The target is a YpoC-like domain-containing protein from Bacillaceae.

Target sequence: MSRFHTDLFQAWKKKSPEIGLLFREKKYQQAVSPMQSNLKQFKQALALLNGTDESVLDVNTLKHKPINVVERMLYIEENLSQYHAFIQLQALYEELEKLYAKVAILEAYQE

Starting nanobody, numbered sequentially along the chain: QVQLQESGGGLVQAGGSLRLSCAASGNIFSLFRMGWYRQAPGKEREFVAAIYGNIYTVYADSVKGRFTISRDNAKNTVYLQMNSLKPEDTAVYYCASPGRSYWGQGTQVTVSS

The two are predicted to dock like this:
């Protein structure tokens, strides 16, 4: 049994430059799969932050979420091969990490 | 309904290691967010570490670098690997859900100098 775990945000920080390179080299179709996979992982992480599972995720009811996250996720999902969608995905990951740090402290020390 | 059972506590000499386990039963999704707390006699309980699925971990400053929280998804068990133990780590260790709605019964860790 492995005790090693890599948290999502560390994995994203290693992966996002690889996706950026695909766009810089104009390999737009090759970016689709990693963009889609990382958007799915973002949705899973957003659900977990709010104590729900992605399969029953109702984003409009979430207590802790990035501003306009519904519209932003839809844009990315519809534009997986677009550089601006990659920039938007990077912003969402950064915002979610900050939310995790905030919520983890609140839950760690709440009375 | 969720029940939490800690195990793995004991007596260990300073510098030693222990691995605590928190086995959970009940709704597995409510258990993806779990943490460890500890309480020494006559002191308030304090936060030790928390894990959010395989997504995020957080540690109290006093244990950072010495303790590692982890999760075995197949066994619905959360672990706390405690290395370089100090007498100041002596406490009853509890696993708990975020918001502390569910608590285990605790397991004693005693670190002799």
């Amino acid at each position: 049994m492995s005790r090693f775990h890599t948290d999502l945000f560390q994995a994203w920080k290693k992966k996002s430059p690889e996706i950026g390179l695909l766009f810089r080299e104009k390999k737009y179709q090759q970016a689709v799969s990693p963009m889609q996979s990382n958007l799915k992982q973002f949705k899973q992480a957003l659900a977990l932050l709010n104590g729900t599972d992605e399969s029953v995720l109702d984003v409009n009811t979430l207590k802790h979420k990035p501003i306009n996250v519904v519209e932003r996720m839809l844009y990315i999902e519809e534009n997986l091969s677009q550089y601006h969608a990659f920039i938007q995905l990077q912003a969402l990951y950064e915002e979610l990490e900050k939310l995790y740090a905030k919520v983890a402290i609140l839950e760690a020390y709440q009375e | 309904q969720v029940q939490l059972q800690e195990s793995g506590g004991g007596l260990v000499q300073a510098g030693g290691s222990l691995r605590l386990s928190c086995a959970a039963s009940g709704n597995i999704f409510s258990l993806f967010r779990m943490g460890w707390y500890r309480q020494a006699p006559g002191k308030e309980r304090e936060f030790v570490a928390a894990i959010y699925g395989n997504i995020y971990t957080v540690y109290a400053d006093s244990v950072k670098g010495r303790f590692t929280i982890s999760r075995d998804n197949a066994k619905n068990t959360v672990y706390l690997q405690m290395n370089s133990l100090k007498p100041e780590d002596t406490a009853v260790y509890y696993c708990a859900s975020p918001g502390r709605s569910y608590w285990g019964q605790g397991t004693q860790v005693t670190v002799s100098s």

All structures and effects here are computed rather than measured, with each outcome drawn from comparing predicted interfaces.

## Variant 1: Y56G

The binder's Tyr56, in CDR2, rests against the target's Phe9, Tyr100, Ala101 and Ala104. Is Y56G bad news for binding?

Yes, predicted binding suffers badly, and no reliable pose emerges. Glycine probably leaves this hydrophobic patch uncovered and loosens the loop. The starting design remains the incumbent.

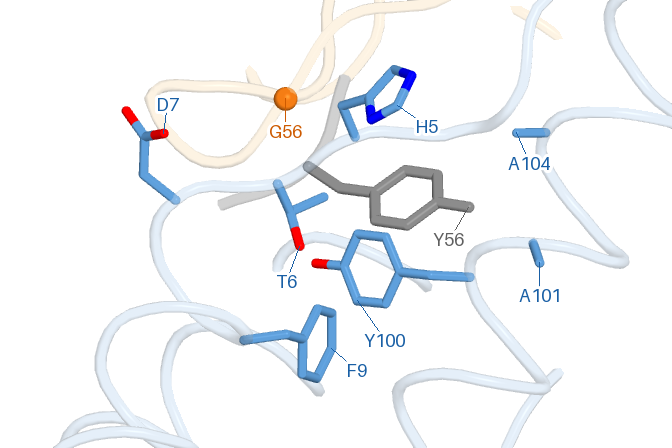
Y56G is shown near the target's Phe9, Tyr100, Ala101 and Ala104, with the old side chain gray, the new residue orange and target residues blue. Throughout, dashed lines are the polar contacts of just the one model drawn; the discussion ignores those that don't recur across predictions.

## Variant 2: V58L

The binder's Val58, also in CDR2, touches the target's Ala104. Imagine a version that differs from the incumbent only by V58L. How would its affinity compare?

Predicted affinity is higher, making this the new incumbent. Leucine keeps Ala104 and also reaches the target's Ile105, so its extra length likely buries more of the helix. The binder's Asn54 also gains a backbone hydrogen bond with the target's Leu8.

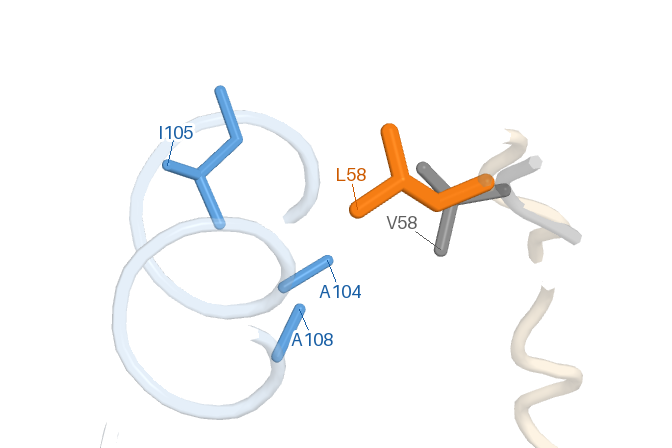
V58L is shown beside the target's Ala104, Ile105 and Ala108.

## Variant 3: R33Y

In CDR1, the binder's Arg33 lies against the target's Leu48 and forms a salt bridge with its Glu107. In what direction, if any, would R33Y move binding?

Sharply downward, the prediction says, with no dependable placement of the binder. Tyrosine offers nonpolar surface but no positive charge for Glu107, which may be the decisive loss. The swap is discarded.

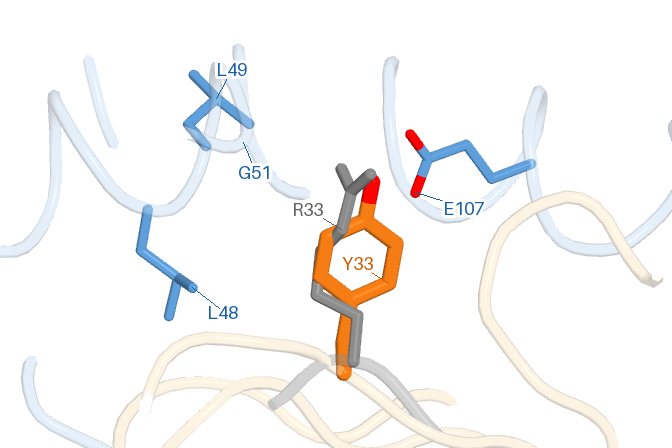
R33Y, overlaid on the earlier pose, is shown with the target's Leu48, Leu49 and Glu107.

## Variant 4: N54I

The binder's Asn54, in CDR2, shares a backbone-to-backbone hydrogen bond with the target's Leu8. Would you keep the N54I variant or drop it?

Drop it, because modelled binding falls steeply and the pose becomes uncertain. The bond needs no particular side chain, so the explanation may be loop shape: asparagine accepts turn geometries that strain the branched isoleucine.

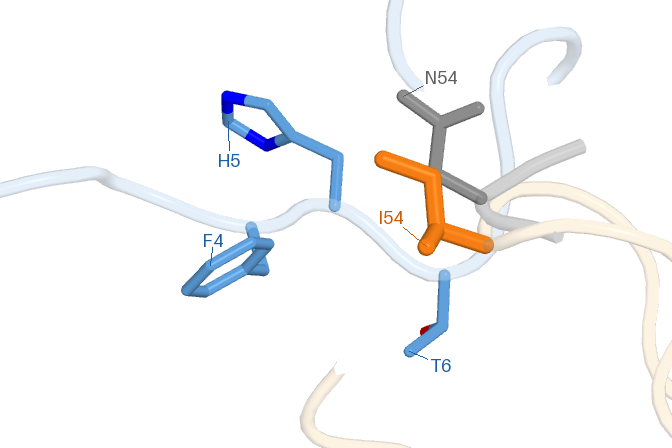
N54I, overlaid on the earlier pose, is shown with the target's Phe4, His5 and Thr6.

## Variant 5: Y56H

The binder's Tyr56 covers the target's Phe9, Tyr100, Ala101 and Ala104. Does Y56H spell trouble for binding?

It does: predicted binding is far weaker, without a trustworthy pose, and tyrosine stays. Histidine is aromatic too, but its smaller, more polar ring is probably a poor cover for this patch.

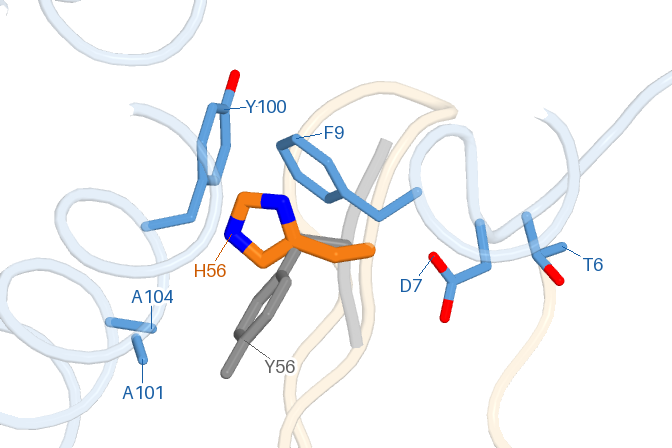
Y56H, overlaid on the earlier pose, is shown with the target's Phe9, Tyr100, Ala101 and Ala104.

## Variant 6: I55V

The binder's Ile55, in CDR2, nestles among the target's Leu8, Phe9, Ala45, Leu48 and Tyr100, and its backbone hydrogen-bonds to that of Leu8. Picture the incumbent with only I55V changed. How does its affinity compare?

It is predicted to be higher, and this variant becomes the incumbent. Valine touches the same residues, though the backbone bond disappears. The contacts do not explain the gain; perhaps the smaller hydrophobic group fits more easily.

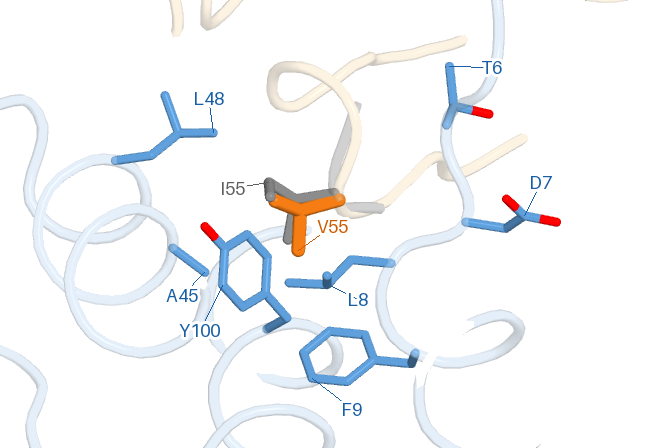
I55V is shown among the target's Leu8, Phe9, Ala45, Leu48 and Tyr100.

## Variant 7: Y52I

The binder's Tyr52, in CDR2, leans on the target's Tyr100 and Ala104 and hydrogen-bonds to its Glu107. Which way, if any, would Y52I move binding?

Far downward in the model, so tyrosine stays. Isoleucine keeps both packing partners but cannot bond to Glu107, a likely cause of the decline. CDR1 contacts change too: the binder's Phe29 leaves the target's Asp53, and the binder's Arg33 trades the target's Leu48 and Gly51 for a hydrogen bond to the Leu49 backbone.

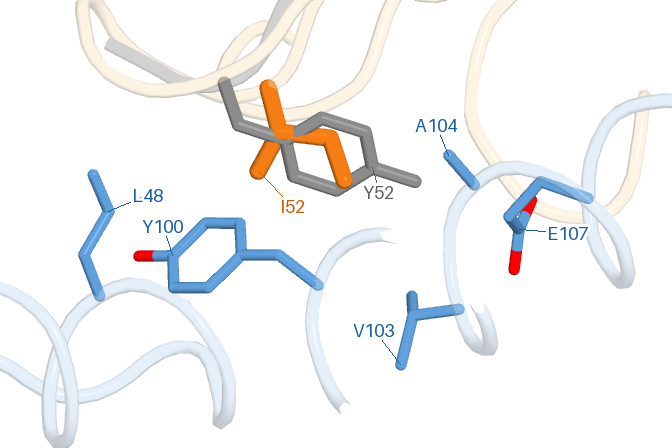
Y52I is shown with the target's Tyr100, Ala104 and Glu107.

## Variant 8: R100Q

In CDR3, the binder's Arg100 hydrogen-bonds to the backbone of the target's Gln110. Is R100Q one to keep or to drop?

Drop it here, since computed binding is much weaker and no convincing pose appears. Glutamine can donate hydrogen bonds too, but it is shorter and may not reach well from this particular loop.

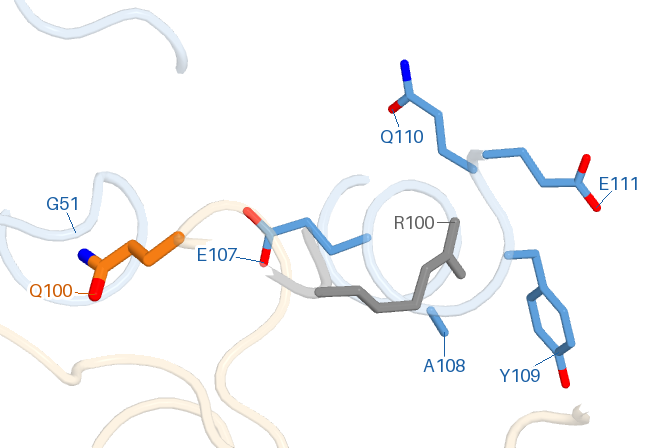
R100Q, overlaid on the earlier pose, is shown with the target's Glu107, Ala108 and Gln110.

## Variant 9: L58F

The binder's Leu58 sits against the target's Ala104 and Ile105. Is L58F bad news for binding?

Yes, predicted binding suffers heavily, and leucine is retained. Phenylalanine touches Ile105 but loses Ala104, the pose shifts, and the binder's Arg33 loses the target's Gly51. The rigid ring seems too bulky for this spot on the helix.

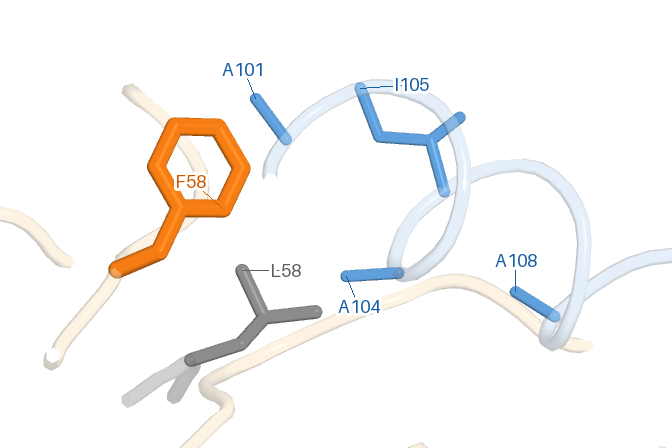
L58F is shown beside the target's Ala104 and Ile105.

## Variant 10: Y56R

The ring of the binder's Tyr56 meets the target's Phe9, Tyr100, Ala101 and Ala104. Suppose Y56R is the only change to the incumbent. How would affinity compare?

Expected affinity is much lower, with no well-defined pose, so the swap is rejected. Arginine is large, but it would bring a charge to a mostly nonpolar surface. Together with glycine and histidine, it suggests that the site wants a broad, largely hydrophobic ring.

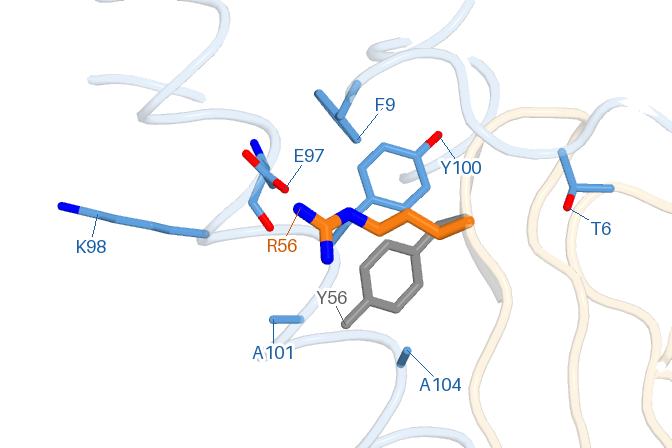
Y56R, overlaid on the earlier pose, is shown with the target's Phe9, Glu97, Tyr100 and Ala104.

## Variant 11: Y52V

The binder's Tyr52 contacts the target's Tyr100 and Ala104 while bonding to its Glu107. In what direction, if any, does Y52V take binding?

Steeply downward by prediction, and the binder cannot be placed reliably. Like isoleucine, valine lacks the ring and hydroxyl that probably let tyrosine fill this space and reach Glu107. The incumbent stands.

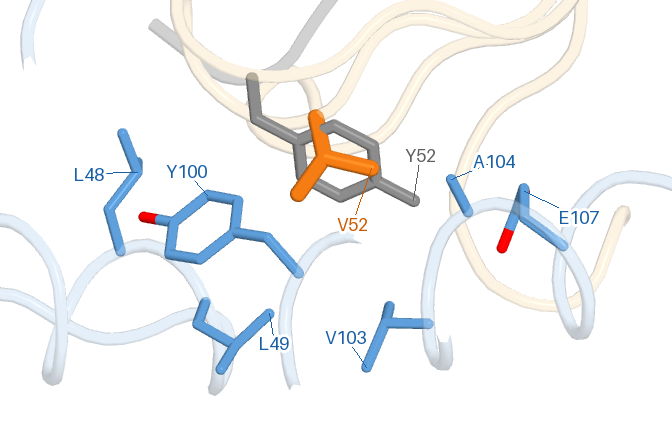
Y52V is shown with the target's Tyr100, Ala104 and Glu107.

## Variant 12: I51K/P98G/R100Q

The binder's Ile51, in CDR2, has no consistent target contact. In CDR3, its Pro98 touches the target's Glu107, and its Arg100 bonds to the backbone of the target's Gln110. Would you keep or drop I51K/P98G/R100Q?

Keep it: predicted binding improves, and all three swaps enter the incumbent. Lys51 forms a salt bridge with the target's Asp7, while Gly98 makes no lasting contact. Gln100 lies against Gln110 and hydrogen-bonds to the backbones of the target's Glu107, Ala108 and Gln110. The target's Leu48 also exchanges partners, losing the binder's Arg33 and Val55 and gaining its Phe29.

No single swap can take the credit. R100Q alone was strongly unfavorable, so context matters; perhaps replacing the rigid proline lets glutamine approach the end of the target's helix.

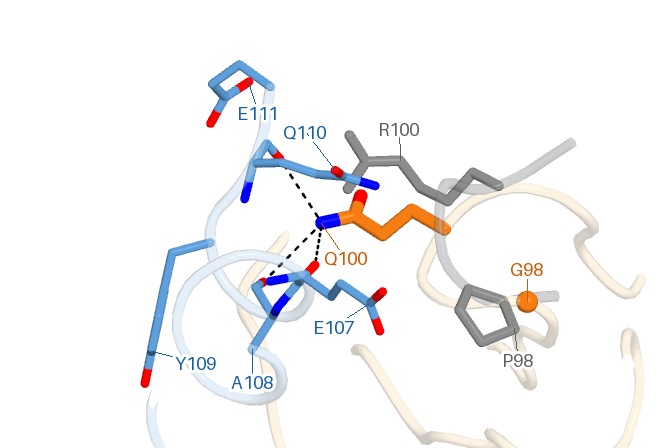
P98G and R100Q are shown with the target's Glu107, Ala108 and Gln110.

## Variant 13: V55K

The binder's Val55 is now surrounded by the target's Leu8, Phe9, Ala45 and Tyr100. Is V55K likely to hurt binding?

Yes, modelled binding drops sharply and no credible pose remains, so valine stays. A long, charged side chain is probably costly to bury in a hydrophobic pocket that accepts isoleucine and prefers valine.

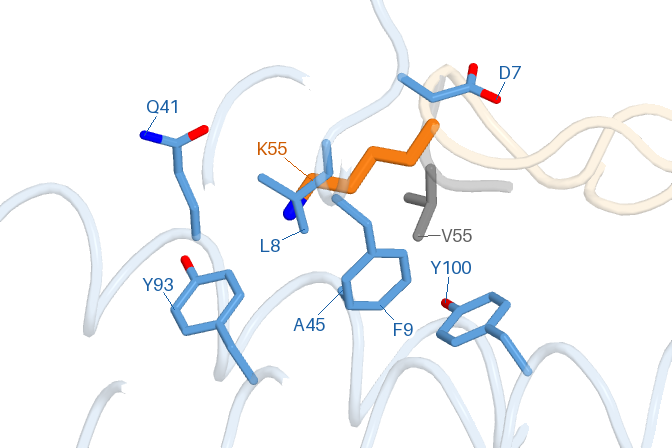
V55K, overlaid on the earlier pose, is shown with the target's Leu8, Phe9, Ala45 and Tyr100.

## Variant 14: F29Y/L58I/Q100R

In CDR1, the binder's Phe29 rests on the target's Leu48, Gly51, Thr52 and Asp53. The binder's Leu58 touches the target's Ala104 and Ile105, and its Gln100 bonds to the backbones of the target's Glu107, Ala108 and Gln110. Imagine the incumbent with F29Y/L58I/Q100R. How would its affinity compare?

Predicted affinity is far lower, and none of the swaps is kept. Tyr29 hydrogen-bonds to the target's Arg3 and Asp53 but leaves Leu48 and Gly51. Ile58 keeps leucine's partners, while Arg100 lacks the bond to Glu107. Elsewhere, the binder's Lys51 loses its salt bridge to the target's Asp7, and its Asn54 bonds to the target's His5 instead of Leu8. The damage may be spread across the interface and cannot be pinned on one swap.

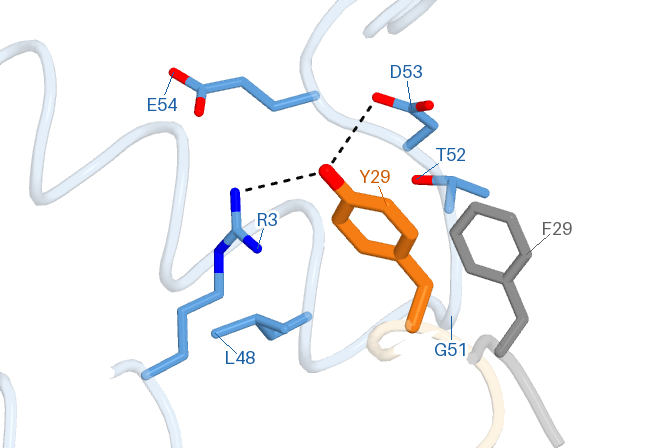
The F29Y swap of this variant is shown with the target's Arg3, Leu48, Thr52 and Asp53.

## Variant 15: F29Y

The binder's Phe29 spans the target's Leu48, Gly51, Thr52 and Asp53. Which way, if any, would F29Y alone move binding?

Downward in the prediction, though less severely than the triple swap, and phenylalanine stays. Tyrosine keeps Thr52 and Asp53 and adds a hydrogen bond to the latter, but again loses Leu48 and Gly51. The new bond apparently does not repay the lost packing.

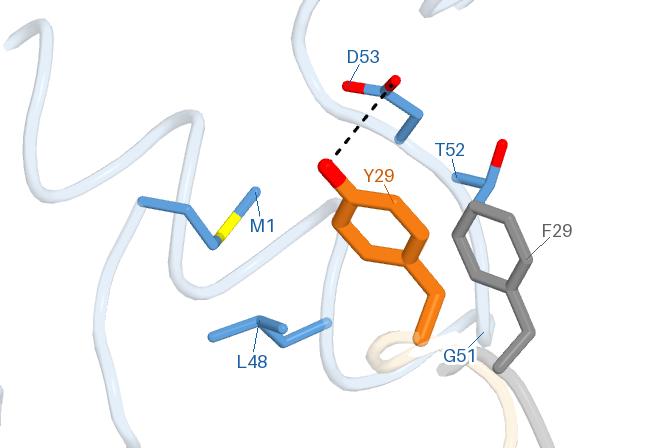
F29Y is shown with the target's Leu48, Gly51, Thr52 and Asp53.

## Variant 16: F32V/Y52L/L58V

The binder's Phe32, in CDR1, touches the target's Leu48 and Tyr100. Its Tyr52 meets the target's Tyr100, Ala104 and Glu107, and its Leu58 meets the target's Ala104 and Ile105. Would you keep F32V/Y52L/L58V or drop it?

Drop it, as computed binding is far weaker and the pose is unresolved. Each swap shrinks a packing side chain, and Y52L removes the hydroxyl that bonds to Glu107. Earlier results make positions 52 and 58 plausible contributors, but the effect of F32V is not isolated.

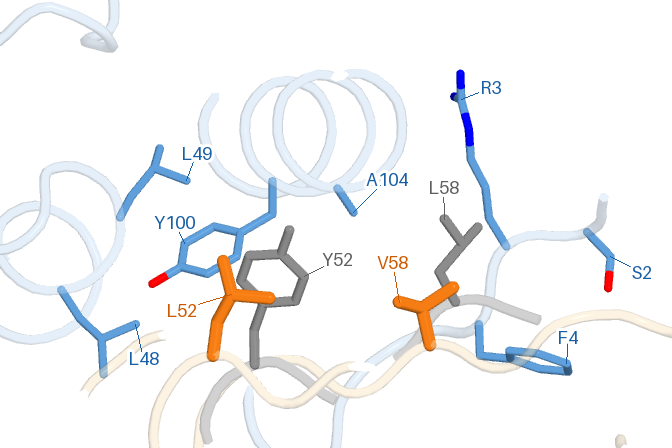
Y52L and L58V are shown with the target's Leu48, Tyr100 and Ala104.

## What the predictions favor

The best design is variant 12, which carries I51K/I55V/V58L/P98G/R100Q. It is predicted to bind far better than the starting nanobody, with a confidently modelled interface.

Final sequence: QVQLQESGGGLVQAGGSLRLSCAASGNIFSLFRMGWYRQAPGKEREFVAAKYGNVYTLYADSVKGRFTISRDNAKNTVYLQMNSLKPEDTAVYYCASGGQSYWGQGTQVTVSS

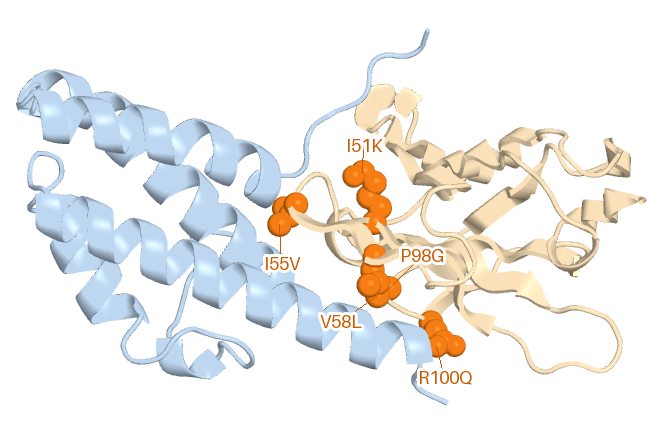
The whole final complex shows the target in pale blue and the binder in pale orange, with side chains that differ from the start as orange spheres.

The predictions favor a closely fitted, hydrophobic CDR2. On the binder, that means compact valine at 55 near the target's Leu8 and Phe9, tyrosine at 56 over the target's Phe9, Tyr100, Ala101 and Ala104, and leucine at 58 reaching the target's Ile105. Asparagine is preferred to isoleucine at 54. In CDR1, Phe29 and Phe32 cover the target's Leu48.

Polar contacts surround this core. The target's Glu107 appears to want both the positive charge of the binder's Arg33 and the hydroxyl of its Tyr52. The binder's Lys51 pairs with the target's Asp7, and its Gln100 bonds to the backbone at the helix end, but these two are supported only as a set with Gly98.

The predictions argue against positive charge at binder positions 55 and 56, smaller replacements for Tyr52 or Tyr56, phenylalanine at 58, tyrosine at 29 or 33, and R100Q on its own.